User: The target is a tautomerase enzyme from Candidatus Prometheoarchaeum syntrophicum: MTIIETGIIFKEKSLCKVYFKSSKEILGEDERSFLTKTIGVLAKSDFGDKIHKFSMGANKILIKLKDLIVIDEDTKEKSHSPLIIYCIAGKKTDQNQVNKCMDETITQFLAQFSIIDFASKEPNKFSAFNEQLKKNFHEIASRPEDRFKSILF

The starting nanobody, numbered sequentially along its chain, is: QVQLQESGGGLEQPGGSLRLSCATSGVISSLLAVGWYRQAPGKQRELVATFILFEGPHYADFVEGRFTISRDNAKNTVYLQMNGLRPEDTAVYYCHALRLDRRTGDINQYWGQGTQVTVSS

The two are predicted to dock like this:
Amino acid sequence: MTIIETGIIFKEKSLCKVYFKSSKEILGEDERSFLTKTIGVLAKSDFGDKIHKFSMGANKILIKLKDLIVIDEDTKEKSHSPLIIYCIAGKKTDQNQVNKCMDETITQFLAQFSIIDFASKEPNKFSAFNEQLKKNFHEIASRPEDRFKSILF
Amino acid sequence: QVQLQESGGGLEQPGGSLRLSCATSGVISSLLAVGWYRQAPGKQRELVATFILFEGPHYADFVEGRFTISRDNAKNTVYLQMNGLRPEDTAVYYCHALRLDRRTGDINQYWGQGTQVTVSS
């Protein structure tokens, strides 16, 4: 299974991301903005929490959404905005395995950061999560030979 | 299934203008997104402009205000008005659409066959 990129997006900004291949980014900033706006439209519809995948070029993008209530630090207004976790993967992807990694990752992310952090205008505070993001996907991104499958039968 | 047919490409001088059209076989106002990608020889296909449902126009940074995307819902057609053309705009321009499958939540992607735009000195 080939994992290319995984990351977390909020309000059209990349909060953190990890690249597993030496190739250039598959999604440029314009395409990432397009993707997040499109998903934002879906998050406001009846199908927000049902979005699991779509193809873009030669790759698949797996997506999960979590609705967040955040408070603007300046105005004190409450708003609903989706937190987006995504994984860009090759055509032969074990979607169940990727979905489990995304669920675990978003749970850990929300345990580390609060609603106040999401209202902050300091985007760099989330980049510290890059190492955890890398650790969570590392095993499935560079799977070795099946030396343990013969043990687990 | 969405079918996309481009037209309006051609040869133009630097600084000139072209208007691309893309006719869609479905109801354009129900598409999640509809717009344009381009691919120059030896390069990867890249986003140019797209019209996102309820959000409106979205442009790549290289457009720099030179191109304008619009649509005519009655004719199920999306347009790309290209002004201030440069030699680096030479590419095949593809119509591109996203449609939400309301039953599964999957997003399906559709491409046209492309129309050549050539900007020569």

All structures and binding outcomes here are computational predictions, not measurements.

The first trial makes F54Y in the binder's CDR2 and Q109H in CDR3. The old residues graze target V41 and target S55/M56, respectively. What happens?

Expert: The pair is predicted to weaken binding. The variant cannot be placed reliably, so contacts offer no explanation.

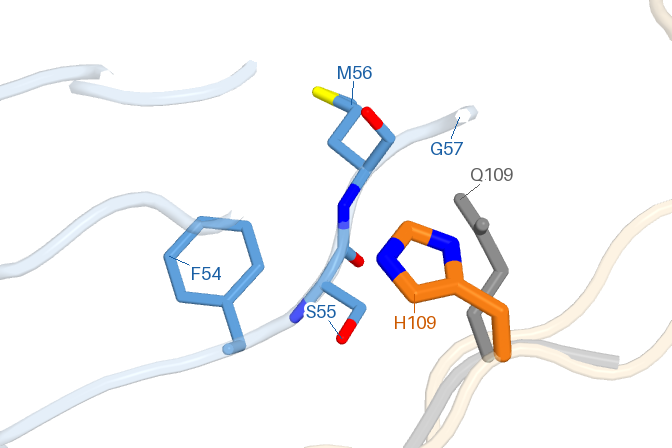
Q109H overlaid on the earlier pose near target F54, S55, M56 and G57, with the old side chain gray, the new orange and the target blue. Here and below, any dashes link polar atoms that lie close in one sampled model; the text goes by what most predictions agree on, which may be fewer bonds.

User: What about F54Y with L53K? Both original residues brush target V41.

Expert: This underperforms the start in silico, again with an uncertain pose. Neither substitution can be singled out.

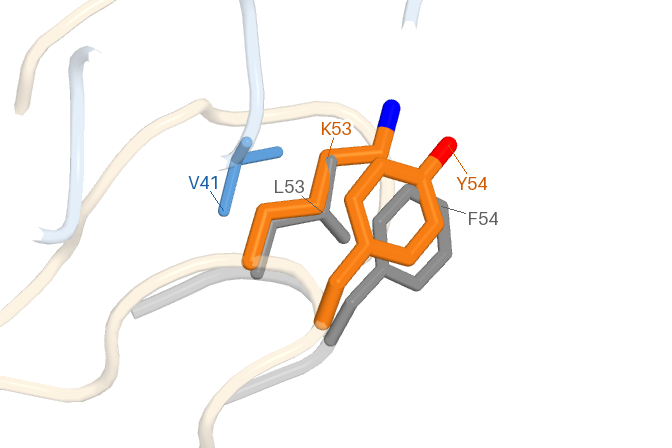
F54Y and L53K overlaid on the earlier pose near target V41.

User: And F54Y with I52F and H58M, all in CDR2? I52 touches target F34 and K37; H58 meets S33 and F34 and hydrogen-bonds to D30's backbone.

Expert: The trio is predicted to strengthen binding and becomes the best design so far. F52 additionally reaches target T38 and V41, Y54 rests against K44 and S45, and M58 lies along D30, S33 and F34 without the hydrogen bond. Binder E55 gains a salt bridge to K37, while A33, L47 and A60 lose contact. Fuller coverage of this helix may explain the gain, though no substitution is isolated.

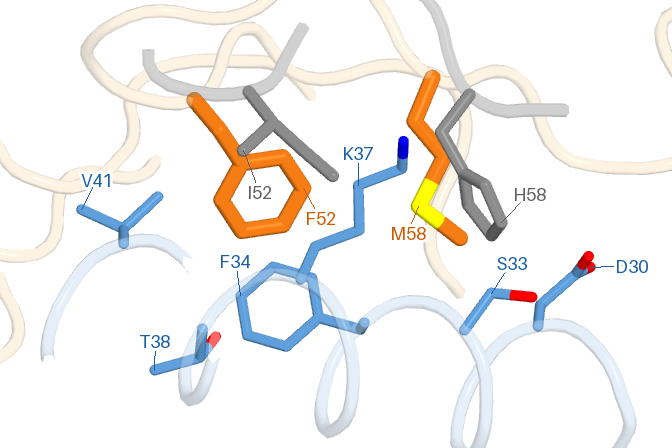
I52F and H58M beside target D30, S33, F34, K37, T38 and V41.

User: From there, how do H96E and L98A fare in CDR3? H96 grazes target F34, and L98 sits against it.

Expert: They are computed to be unfavorable. Neither new residue keeps steady contact, and binder L32 and F52 lose target L42 and T38, respectively. F34 probably benefits from bulky, uncharged neighbors.

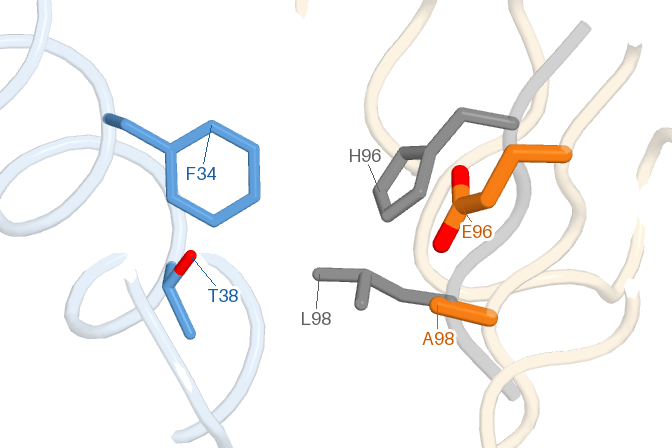
H96E and L98A near target F34 and T38.

User: Next come F52Y, M58S and I107H. F52 and M58 cover the helix; I107 touches target L42, H52 and F54 and pairs backbones with K53.

Expert: Predicted binding weakens sharply, with no dependable pose. Making three nonpolar contact residues more polar may be the cost.

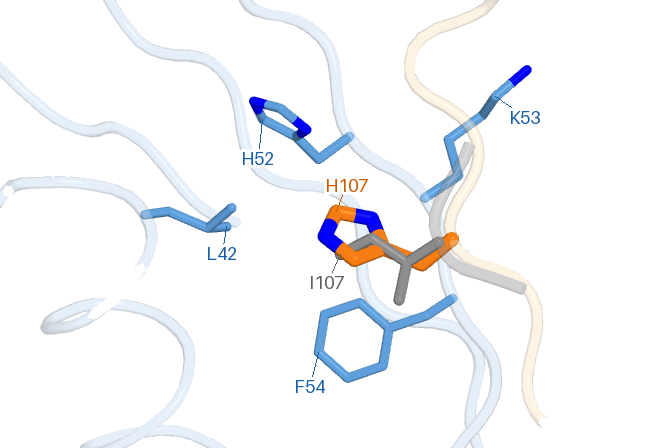
I107H near target L42, H52, K53 and F54.

User: What about M58V alone, where methionine spans target D30, S33 and F34?

Expert: It underperforms badly in silico, and its placement is uncertain. Short, branched valine may lack methionine's flexible reach.

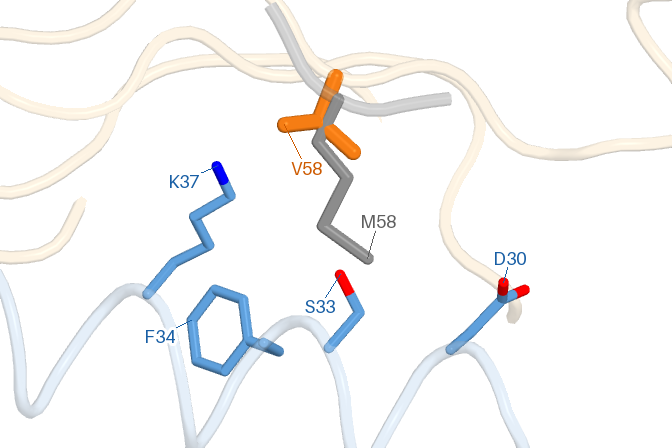
M58V near target D30, S33, F34 and K37.

User: How about G105D and D106G in CDR3? G105's backbone hydrogen-bonds to target H52, and D106 forms a salt bridge with K53.

Expert: The computed effect is strongly unfavorable. D105 finds a salt bridge with target K50, but G106 only skims I51 and H52, and binder I107 loses its backbone bond to K53. Moving the charge apparently loosens the pairing with this strand.

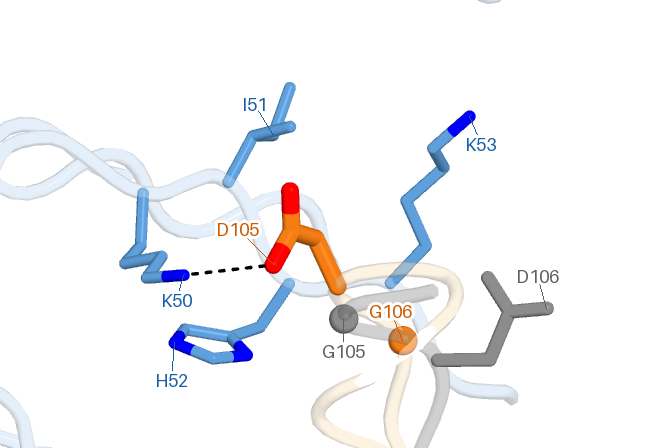
G105D and D106G beside target K50, I51, H52 and K53.

User: And Y54T? The binder's tyrosine lies against target K44 and S45.

Expert: This is predicted to weaken binding greatly, leaving no trustworthy pose. Threonine is probably too small to replace a ring lying along the lysine's hydrocarbon stem.

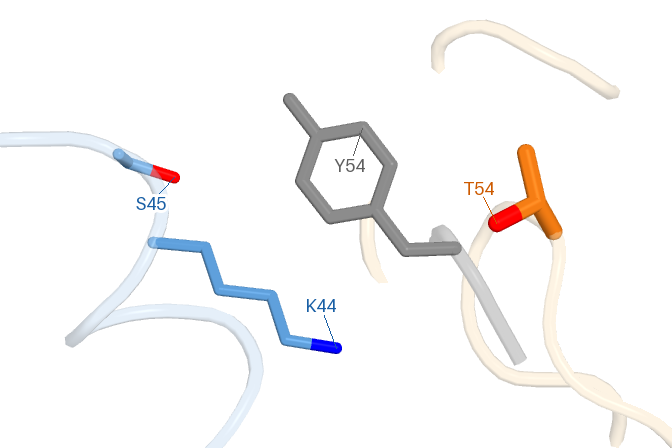
Y54T near target K44 and S45.

User: What of M58H with Q109H? M58 contacts target D30, S33 and F34, and Q109 now hydrogen-bonds to S55's backbone.

Expert: In silico, the pair falls far short of the best design so far. Although histidine is the original residue at 58, no reliable pose emerges, and the cause is unresolved.

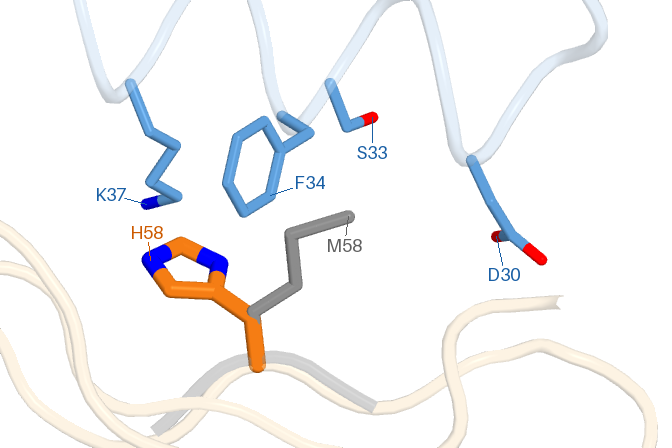
M58H overlaid on the earlier pose near target D30, S33, F34 and K37.

User: What does P57A do? This CDR2 proline has no lasting target contact.

Expert: It outperforms in silico and is carried forward. A57 makes no steady contact either. Binder E55, however, trades its salt bridge with target K37 for a backbone hydrogen bond and meets G40 and V41, while binder L32 loses L42. Removing proline's constraint may let the loop settle differently.

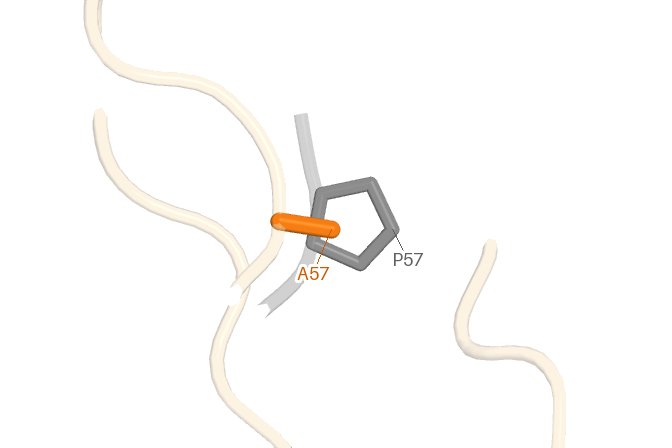
P57A, with no target residue close enough to be drawn.

User: Then F52V, L100W and T104I? F52 covers target F34, K37, T38 and V41; in CDR3, L100 touches H52 and T104 grazes I51.

Expert: Together they are computed to be highly unfavorable, and the pose is unresolved. Losing the ring at 52 or crowding at 100 could be responsible.

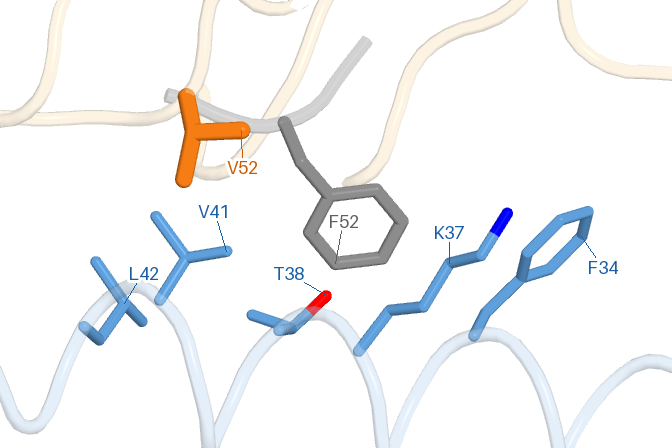
F52V near target F34, K37, T38, V41 and L42.

User: How about Y54F and E55L? Y54 touches target K44. E55 forms a salt bridge with K44, bonds through its backbone to K37, touches G40 and V41, and sits near the like-charged E12.

Expert: Predicted binding is essentially unchanged, so neither is kept. Binder F54 still meets K44, suggesting the hydroxyl is dispensable. L55 lies against K37, G40, V41 and K44; nonpolar contact and relief from repulsion may offset the lost polar bonds.

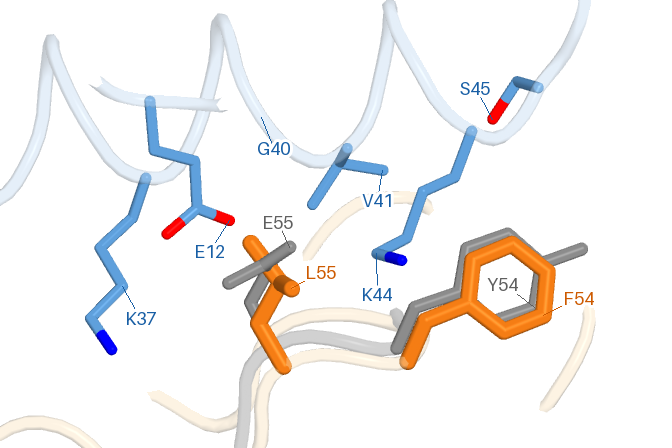
Y54F and E55L beside target E12, K37, G40, V41, K44 and S45.

User: And L98F with Q109H? L98 touches target F34, and Q109 bonds to S55's backbone.

Expert: The pair is computed to be favorable, giving a new best design so far. F98 spans target F34, T38 and F54, and H109 keeps the hydrogen bond, although binder T50 and M58 lose F34. A ring bridging helix and strand is a plausible reason, but neither substitution is tested alone.

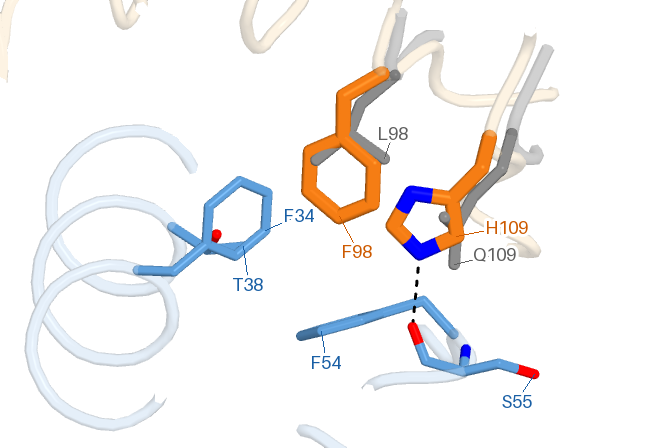
L98F and Q109H beside target F34, T38, F54 and S55.

User: What about L100Y and G105P? Both old residues engage target H52, L100 by contact and G105 by a backbone hydrogen bond.

Expert: They underperform by a wide margin in silico, with no credible placement. Proline restricts the backbone and lacks an amide hydrogen, which may disrupt that bond; tyrosine may also crowd the site.

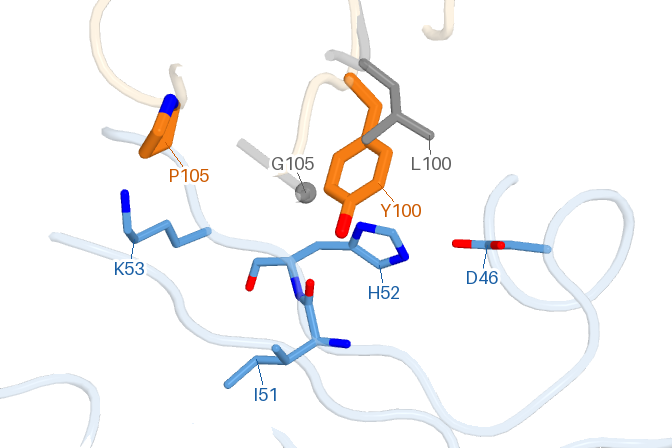
L100Y and G105P overlaid on the earlier pose near target D46, I51, H52 and K53.

User: And L53R, where the binder's leucine now rests on target V41?

Expert: It is computed to be about neutral and is not adopted. Arginine only brushes V41, suggesting that this contact contributes little.

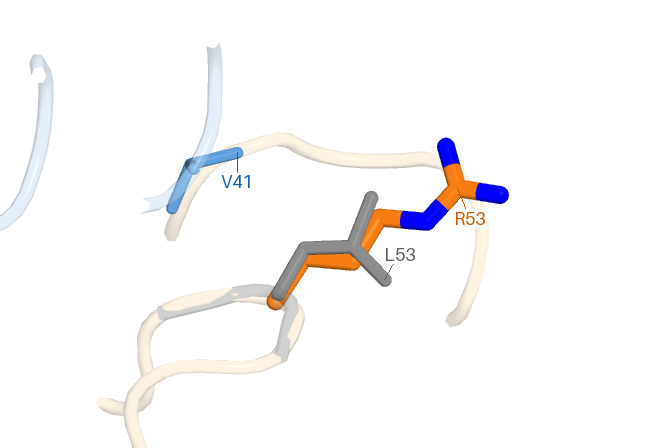
L53R near target V41.

User: How do L32T and D106Y fare? L32, in CDR1, touches target V41, and D106 has its salt bridge to K53.

Expert: They are predicted to weaken binding severely, and the pose is uncertain. Tyrosine cannot form the salt bridge and threonine offers less nonpolar surface, so either could matter.

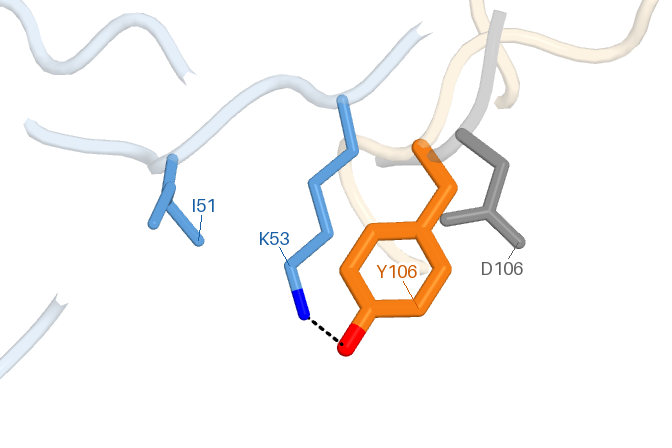
D106Y near target I51 and K53.

User: Which design is best overall, and what does this target want?

Expert: The best carries I52F, F54Y, P57A, H58M, L98F and Q109H. It has a confidently modelled interface and far outperforms the start in silico: QVQLQESGGGLEQPGGSLRLSCATSGVISSLLAVGWYRQAPGKQRELVATFFLYEGAMYADFVEGRFTISRDNAKNTVYLQMNGLRPEDTAVYYCHAFRLDRRTGDINHYWGQGTQVTVSS

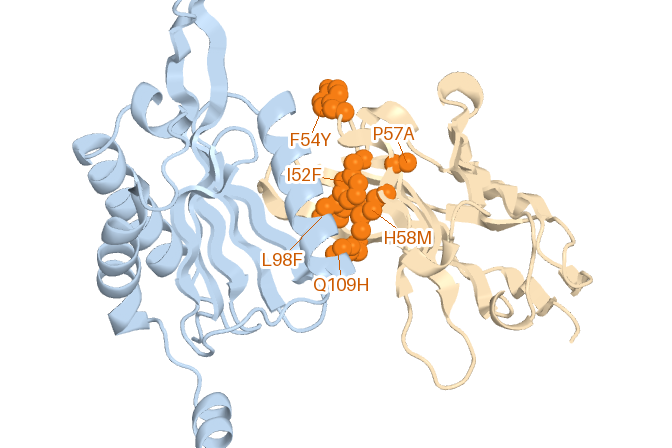
The final complex, with the target pale blue, the binder pale orange and side chains differing from the start as orange spheres.

The predictions favor nonpolar and aromatic coverage of the target helix: binder F52 against F34, K37 and V41, F98 across F34, T38 and the strand's F54, a ring at 54 against K44, and methionine at 58 by D30 and S33. Alanine is preferred to proline at 57, while 53 and 55 appear more forgiving.

Along the target strand, they favor binder G105 and I107 making backbone bonds to H52 and K53, I107 also covering L42 and F54, an acidic D106 for K53, and a hydrogen bond from 109 to S55.

The clearest things to avoid are valine at 58 and threonine at 54. Combined substitutions also caution against shrinking 52 or 98, enlarging 100, or disturbing 105 to 107.